A binder to this site on an HTH LysR-type domain-containing protein from Actinomycetes faces a surface of mixed chemistry. Its helices place arginines and carboxylates among small and medium-sized nonpolar side chains, while neighbouring strands and loops offer backbone groups for hydrogen bonding. The binder, a 125-residue nanobody, must cover the nonpolar patches without burying charges that have no partner. All structures and binding effects described here come from computation, not measurement.

Target sequence: MSLTALRVFRAVAEQGTFTTAAASLGYTQSAVSRQIAAIERVAGAELLERRRDGVRLTAAGRVVMRCAAVVLDEIDATARELSGLPGEAGTVRLG

Starting nanobody: QVQLQESGGGLVQPGGSLRLSCAASGLAFGYEAMGWFRQAPGKEREFVAMISSDGDITDYADSVKGRFTISRDNGKNTVYLQMDSLKPEDTAVYYCAAFFLVGGRRPIEEDIDSWGQGTQVTVSS

Computed backbone of the complex, before any changes:
Amino acid sequence: MSLTALRVFRAVAEQGTFTTAAASLGYTQSAVSRQIAAIERVAGAELLERRRDGVRLTAAGRVVMRCAAVVLDEIDATARELSGLPGEAGTVRLG
Amino acid sequence: QVQLQESGGGLVQPGGSLRLSCAASGLAFGYEAMGWFRQAPGKEREFVAMISSDGDITDYADSVKGRFTISRDNGKNTVYLQMDSLKPEDTAVYYCAAFFLVGGRRPIEEDIDSWGQGTQVTVSS
Repeated sequence: MSLTALRVFRAVAEQGTFTTAAASLGYTQSAVSRQIAAIERVAGAELLERRRDGVRLTAAGRVVMRCAAVVLDEIDATARELSGLPGEAGTVRLG
Repeated sequence: QVQLQESGGGLVQPGGSLRLSCAASGLAFGYEAMGWFRQAPGKEREFVAMISSDGDITDYADSVKGRFTISRDNGKNTVYLQMDSLKPEDTAVYYCAAFFLVGGRRPIEEDIDSWGQGTQVTVSS
């Protein structure tokens, strides 16, 4: 399960269609479809349910979305900590 | 563990204003959409307002549109509901809710991941 797959999954859910998610991410629709298939394979379940009015999260989809949110939030927090470093060379100490 | 704590409820006269706050902990606030529901005595809990995780998408029940404004401060993990021009029919317990937005659509209760405990708003002369 990759970070790319988690970001793609969030975008498909929020945008409501594979086409709009692909456009928002700068990917092709086929690339988006492959990423969704990959994460559903790892989850062992469908995460999205296609309906006449658009997509909906399944119960498994909500579980994976919560995981994705936590993972992505931690990545963002790490990036913020890194940008707060003074940029000094050679003085990091690890205990 | 997720905790949503509402505050700012109270008694106010018709035409008055209140600002509700909901402080969140234990969730990835910047990745969750937030909303407000309310439940008047003897009625079902109903949607009031929602705001997307980045704040770009908002929606309001017709009964409150133009009078209520939802906003969020992701730096403080807090969502707000500014309620102006309050009417007796706005009297209810107001609940903060966290959910994942799907297709920009309003959530129903089954879509909600976490609920607050509620804060009472009473509009009466």

Residues are numbered sequentially along each chain, not by an antibody convention. In the starting model, A28 and Y31 of the binder's CDR1 lie against the target helix bearing A69 and D73. In CDR3, F100 rests on the same helix, V102 and R105 meet a target strand, G103 bonds to the backbone of another helix, and D111 and D113 pair with target arginines. Each variant is compared with the parent sequence, the best design up to that point.

## Variant 1: I57N/D113E

The predicted verdict on I57N/D113E is improved binding. In CDR3, D113 forms a salt bridge with target R66; glutamate, a methylene longer, keeps it, lies against that arginine and also reaches target R62. The binder's G104 gains a backbone hydrogen bond to target E14. Binder position 57, in CDR2, has no lasting contact before or after, so the longer acid is the likelier cause, though it is not isolated. Both swaps enter the parent sequence.

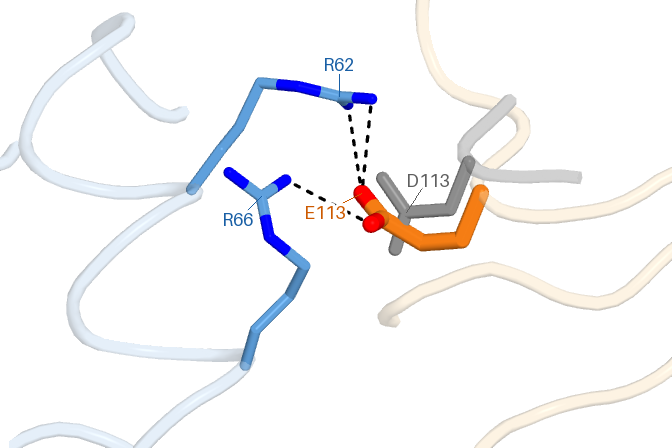
D113E beside target R62 and R66, with the old side chain gray, the new one orange and target residues blue. These views use one predicted model apiece and draw its polar contacts as dashes; only those that persist from model to model count as bonds in the text.

## Variant 2: F100L

With F100L in CDR3, modelled binding worsens. Phenylalanine spans target M65, R66 and A69, whereas leucine touches R62 and M65 and leaves the rest. The binder's V102 also loses target V55. A broad, flat ring probably covers this helix face better than a smaller, branched side chain.

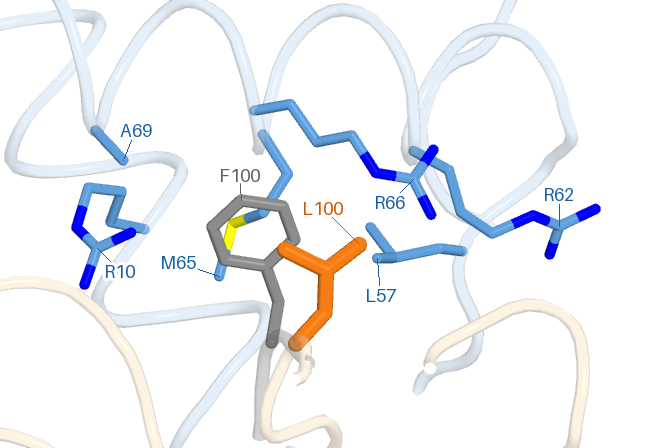
F100L with target R62, M65, R66 and A69.

## Variant 3: A28S/V102Q/I112Q

A28S/V102Q/I112Q is computed to be a large regression from the parent sequence. In CDR1, serine hydrogen-bonds to the backbone of target A69 and V70 but gives up D73. In CDR3, glutamine 102 bonds to the backbone of target L57 but abandons valine's contacts with V55 and R56, and position 112 loses a faint touch on target R62. The new hydrogen bonds may not repay the lost packing and the cost of stripping water from polar groups.

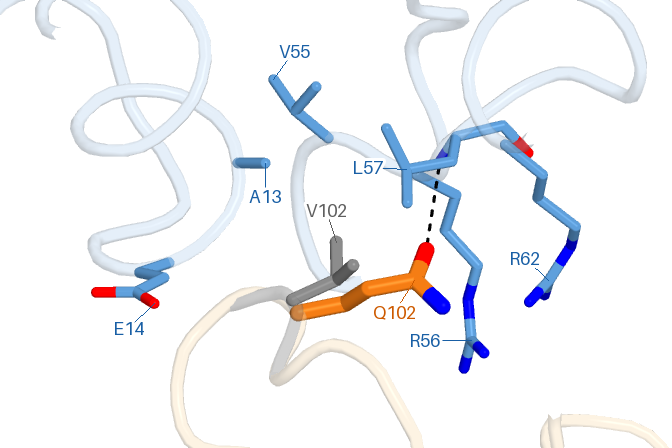
V102Q with target V55, R56 and L57.

## Variant 4: A28Y/Y31W/L101F

The verdict on A28Y/Y31W/L101F is a sharp drop in predicted binding. The binder's Y31 lies among target R10, A69, L72, D73 and D76, hydrogen-bonding to D76 and, through its backbone, to R10. Tryptophan keeps most of the packing but neither bond. Tyrosine 28 trades target D73 for R66 and V70, and phenylalanine 101 in CDR3 settles against target E14. The lost hydrogen bonds are a plausible cause, as is crowding within CDR1.

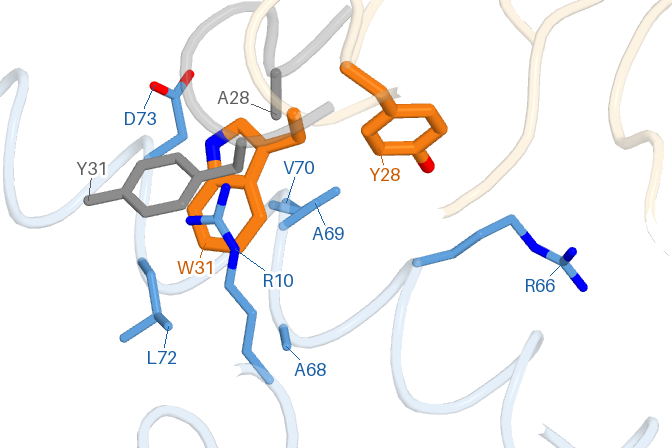
Y31W and A28Y with target R10, R66, A69, V70, L72 and D73.

## Variant 5: Y31T/G103D/E113K

Expected binding is far worse with Y31T/G103D/E113K. The model cannot place this variant reliably, so only the parent's contacts are informative. The swaps remove the CDR1 aromatic ring, put an acid where glycine bonds to the backbone of target A13 and E14, and turn a positive charge toward target R62 and R66. Any of these could be damaging.

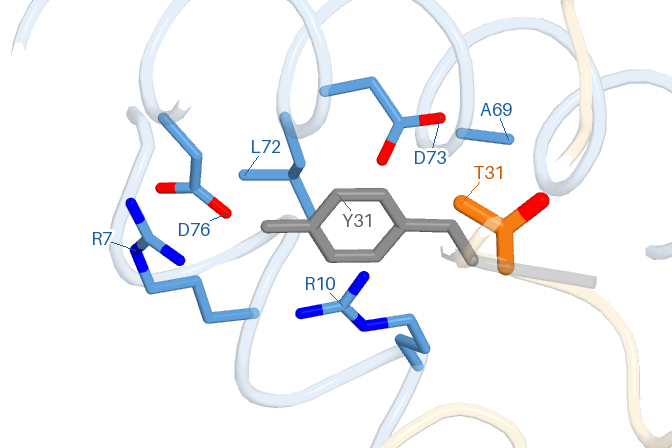
Y31T with target R10, A69, L72, D73 and D76.

## Variant 6: A28N/I112V

A28N/I112V falls far behind the parent sequence in predicted binding. Alanine 28 fits against target A69 and D73, but asparagine only grazes R66 and V70. The binder's Y31 gains a hydrogen bond to target D73 while losing R10 and L72, which suggests that CDR1 has shifted. Valine 112 drops a marginal contact with target R62, making position 28 the stronger suspect.

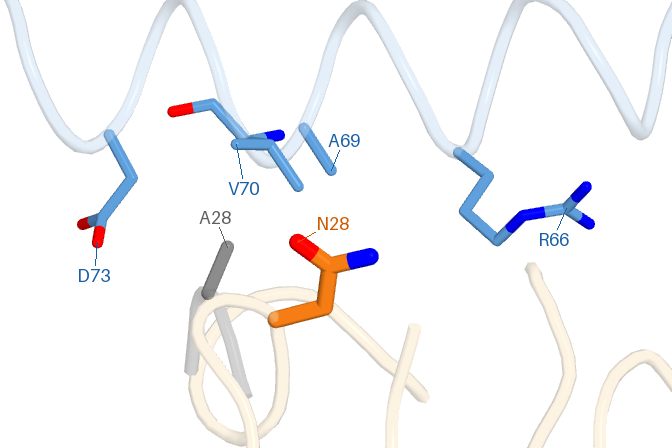
A28N with target R66, A69, V70 and D73.

## Variant 7: A28P/L101Y/I108A

The computed verdict on A28P/L101Y/I108A is improved binding. Proline keeps alanine's contacts with target A69 and D73 and adds V70; its compact nonpolar ring may also stiffen CDR1. In CDR3, tyrosine 101 rests on target E14, which leucine only brushed, and position 108 gives up a slight contact with target R56. The binder's R105 exchanges a backbone hydrogen bond for a salt bridge at target D53, and G104 loses its bond to target E14. All three swaps are carried forward.

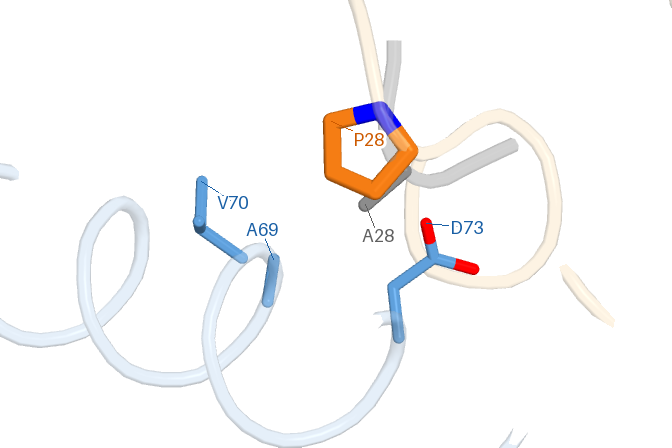
A28P with target A69, V70 and D73.

## Variant 8: Y101L

With Y101L, which restores the original CDR3 residue, modelled binding holds about steady. Packing against target E14 fades, but the binder's G104 regains its backbone bond there, and R105 returns to its earlier bond with target D53. The previous gain therefore probably owes more to A28P or I108A than to the tyrosine. The parent sequence keeps Y101.

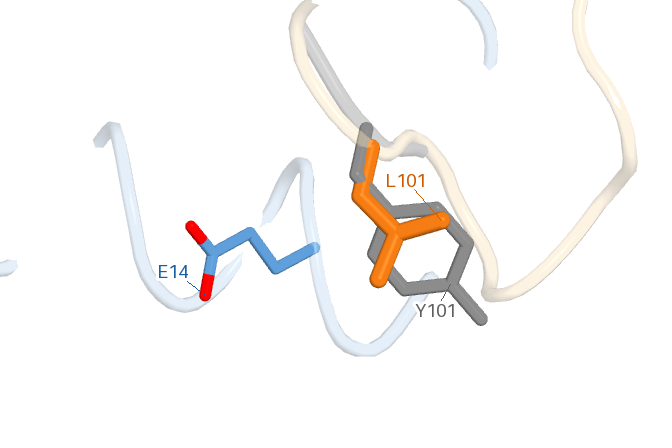
Y101L beside target E14.

## Variant 9: F100D

F100D marks a large predicted regression, and the complex has no dependable arrangement. The CDR3 ring that covers target M65, R66 and A69 becomes a short carboxylate. Although arginines are close, this position appears to need nonpolar surface more than a complementary charge, in keeping with the milder loss for leucine.

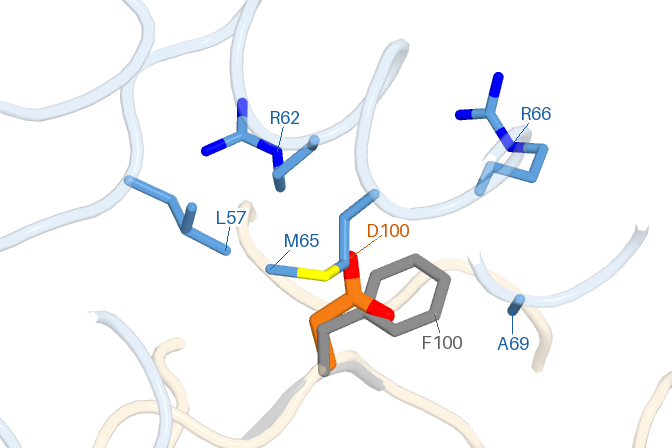
F100D laid onto the parent's pose, with target R62, M65, R66 and A69.

## Variant 10: Y31F/E113Q

The verdict on Y31F/E113Q is greatly reduced binding in the model, which finds no convincing placement. Phenylalanine lacks the hydroxyl with which tyrosine can bond to target D76, and glutamine lacks the charge that pairs with target R66. Both swaps preserve shape, suggesting that at least one of these polar interactions matters greatly.

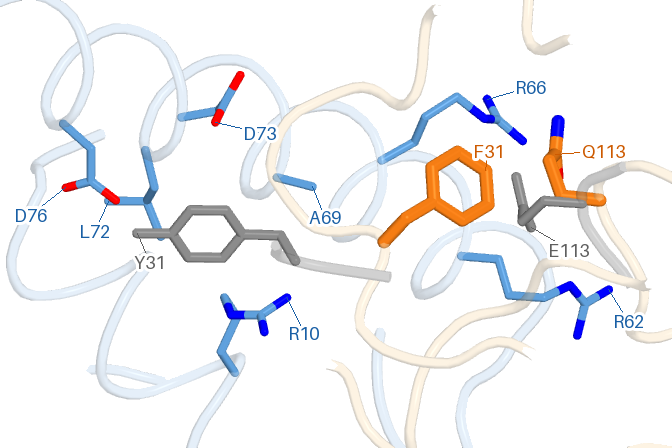
Y31F and E113Q laid onto the parent's pose, with target R10, R62, R66 and D76.

## Variant 11: S53D/Y101V/R105N

Predicted binding worsens severely with S53D/Y101V/R105N, and the binder's position becomes uncertain. Its S53, in CDR2, skims target R10 and E14, so an acid there could repel the glutamate. In CDR3, valine removes the ring against target E14, and asparagine is uncharged and probably too short to replace arginine's bonds to target D53 and the V55 backbone. The blame cannot be divided.

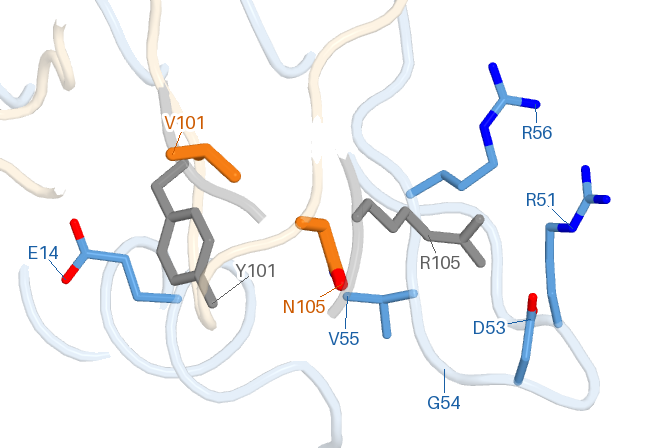
R105N and Y101V laid onto the parent's pose, with target E14, D53, V55 and R56.

## Variant 12: F100Y/P107V/E113Y

F100Y/P107V/E113Y, all in CDR3, is a steep computed regression, with no trustworthy complex. Position 100 brings a hydroxyl toward the patch at target M65 and A69, and position 113 loses the charge that pairs with target R66. The binder's P107 has no stable contact but may shape the loop. Whether tyrosine alone is tolerated at 100 remains open.

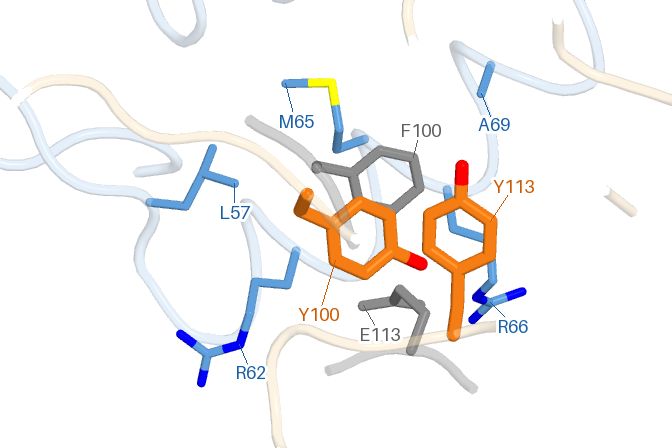
F100Y and E113Y with target R62, M65, R66 and A69.

## Variant 13: G103V/E113R

The predicted verdict on G103V/E113R is much weaker binding. Valine touches target E14 and Q15 and keeps the backbone bond to E14, but loses the one to A13. Arginine 113 replaces a salt bridge with like charges at target R66. The binder's F100 moves from target R66 and A69 toward R10, A13 and E14, so added bulk, repulsion or both seem to displace CDR3.

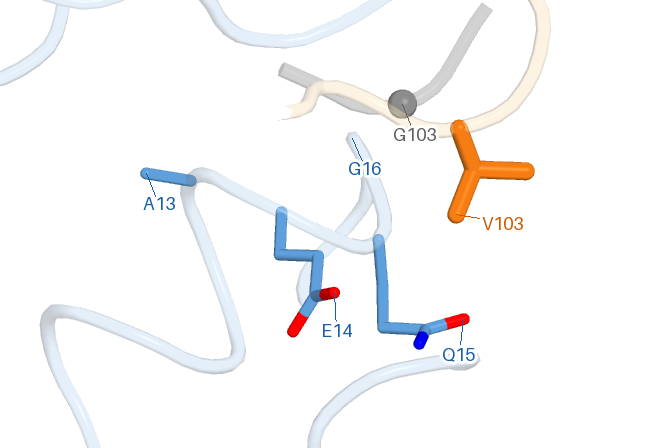
G103V with target A13, E14, Q15 and G16.

## Variant 14: Y31N/S53F

With Y31N/S53F, expected binding is far worse and no reliable fit emerges. Asparagine replaces the CDR1 ring lying between target R10 and L72, while phenylalanine adds bulk in CDR2, where serine only skims target R10 and E14. This pairing cannot distinguish lost contact from crowding.

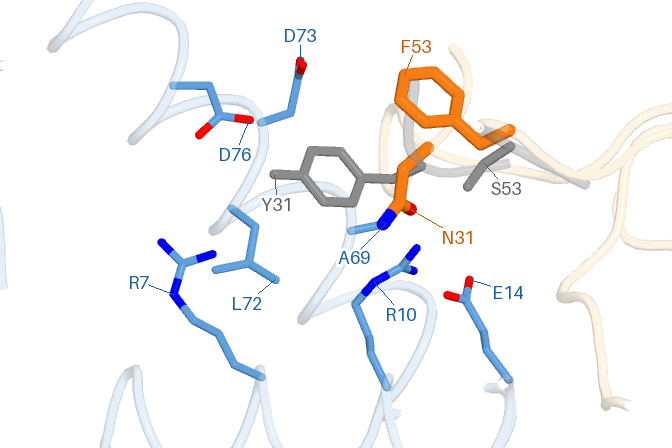
Y31N and S53F laid onto the parent's pose, with target R10, E14, L72 and D76.

## Variant 15: Y31N

Y31N alone is a large predicted regression, again without a credible placement. It is thus sufficient to explain the previous result. Asparagine can form hydrogen bonds, but it presumably cannot both fill the space by target R10, A69 and L72 and reach D76, as tyrosine does.

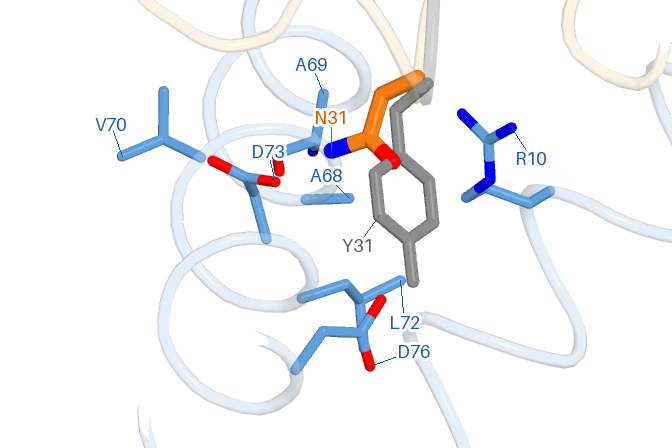
Y31N laid onto the parent's pose, with target R10, A69, L72, D73 and D76.

## Variant 16: P28I/S53E/G103S

The modelled verdict on P28I/S53E/G103S is sharply reduced binding, with the complex left unsettled. Isoleucine removes proline's backbone constraint beside target A69, V70 and D73, and glutamate brings a like charge near target E14. Serine adds a side chain where CDR3 closely approaches the backbone of target A13 and E14. None of these possible costs is isolated.

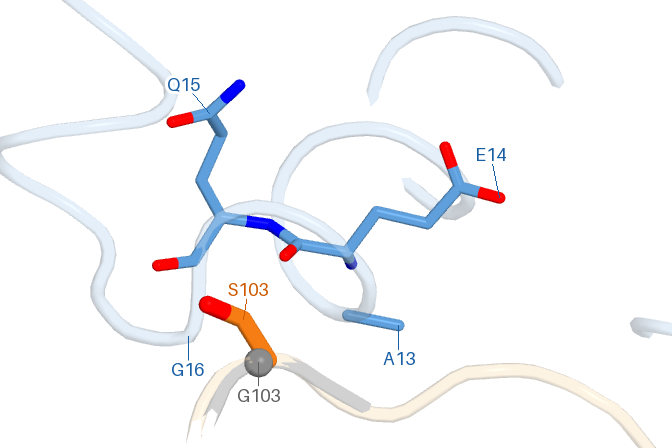
G103S laid onto the parent's pose, with target A13, E14, Q15 and G16.

## Variant 17: S53R/G103D/E113M

Computed binding is far worse with S53R/G103D/E113M, which the model cannot position with confidence. Arginine in CDR2 could pair with target E14 but could equally repel R10. Aspartate 103 puts an acid beside target E14, and methionine 113 cannot form the salt bridge with target R66, so several explanations remain.

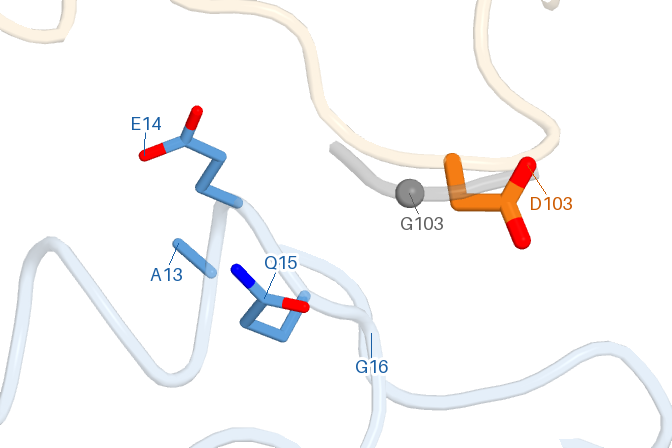
G103D with target A13, E14, Q15 and G16.

## Variant 18: E32Y

E32Y is a predicted improvement on the parent sequence and is retained. This CDR1 glutamate has no persistent target contact; tyrosine lightly touches target R66 and A69, while the binder's F100 loses A69. These contacts do little to explain the gain, which might instead reflect support for the loops or the removal of a charge.

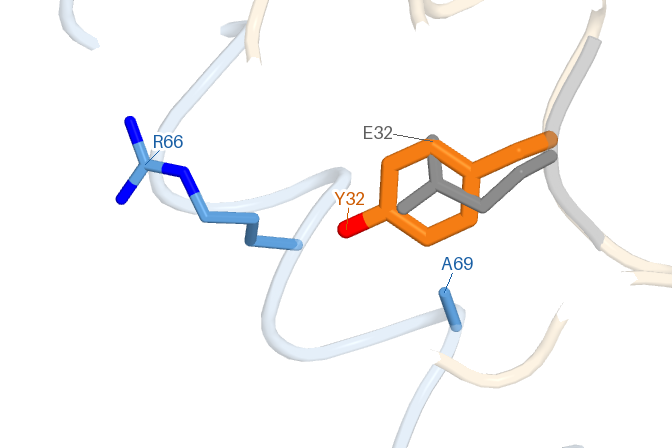
E32Y with target R66 and A69.

## The resulting interface

The best design overall carries A28P/E32Y/I57N/L101Y/I108A/D113E. It is predicted to bind far better than the starting nanobody, and its interface is modelled with confidence.

Final nanobody: QVQLQESGGGLVQPGGSLRLSCAASGLPFGYYAMGWFRQAPGKEREFVAMISSDGDNTDYADSVKGRFTISRDNGKNTVYLQMDSLKPEDTAVYYCAAFFYVGGRRPAEEDIESWGQGTQVTVSS

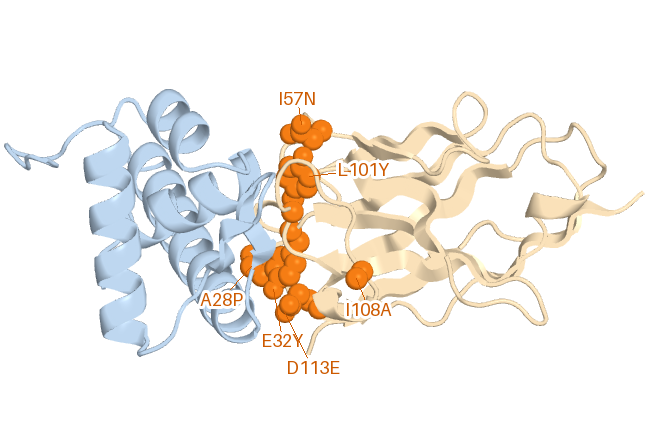
The final complex, with the target pale blue, the binder pale orange and side chains that differ from the start as orange spheres.

The predictions favor two aromatic anchors in the binder, each supported by single swaps: tyrosine at 31, lying between target R10 and L72 and bonding to D76, and phenylalanine at 100, against target M65 and R66. A single swap also favors tyrosine over glutamate at 32, while position 101 accepts leucine or tyrosine.

The other preferences rest on combined swaps and are less certain. They point to a compact nonpolar residue at 28, such as proline, against target A69 and V70; valine at 102 against target V55 and L57; glycine at 103, bonding to the target's A13 and E14 backbone; and arginine at 105, reaching the backbone of target V55. Glutamate at 113 pairs with target R66, and the unvaried D111 with target R62.

On these predictions, a design should avoid shrinking either anchor, placing polar or bulky groups at 28, adding a side chain at 103, or neutralizing or reversing the charge at 113. The target appears to want close-fitting rings and small nonpolar groups on its helix face, with acids positioned to meet R62 and R66.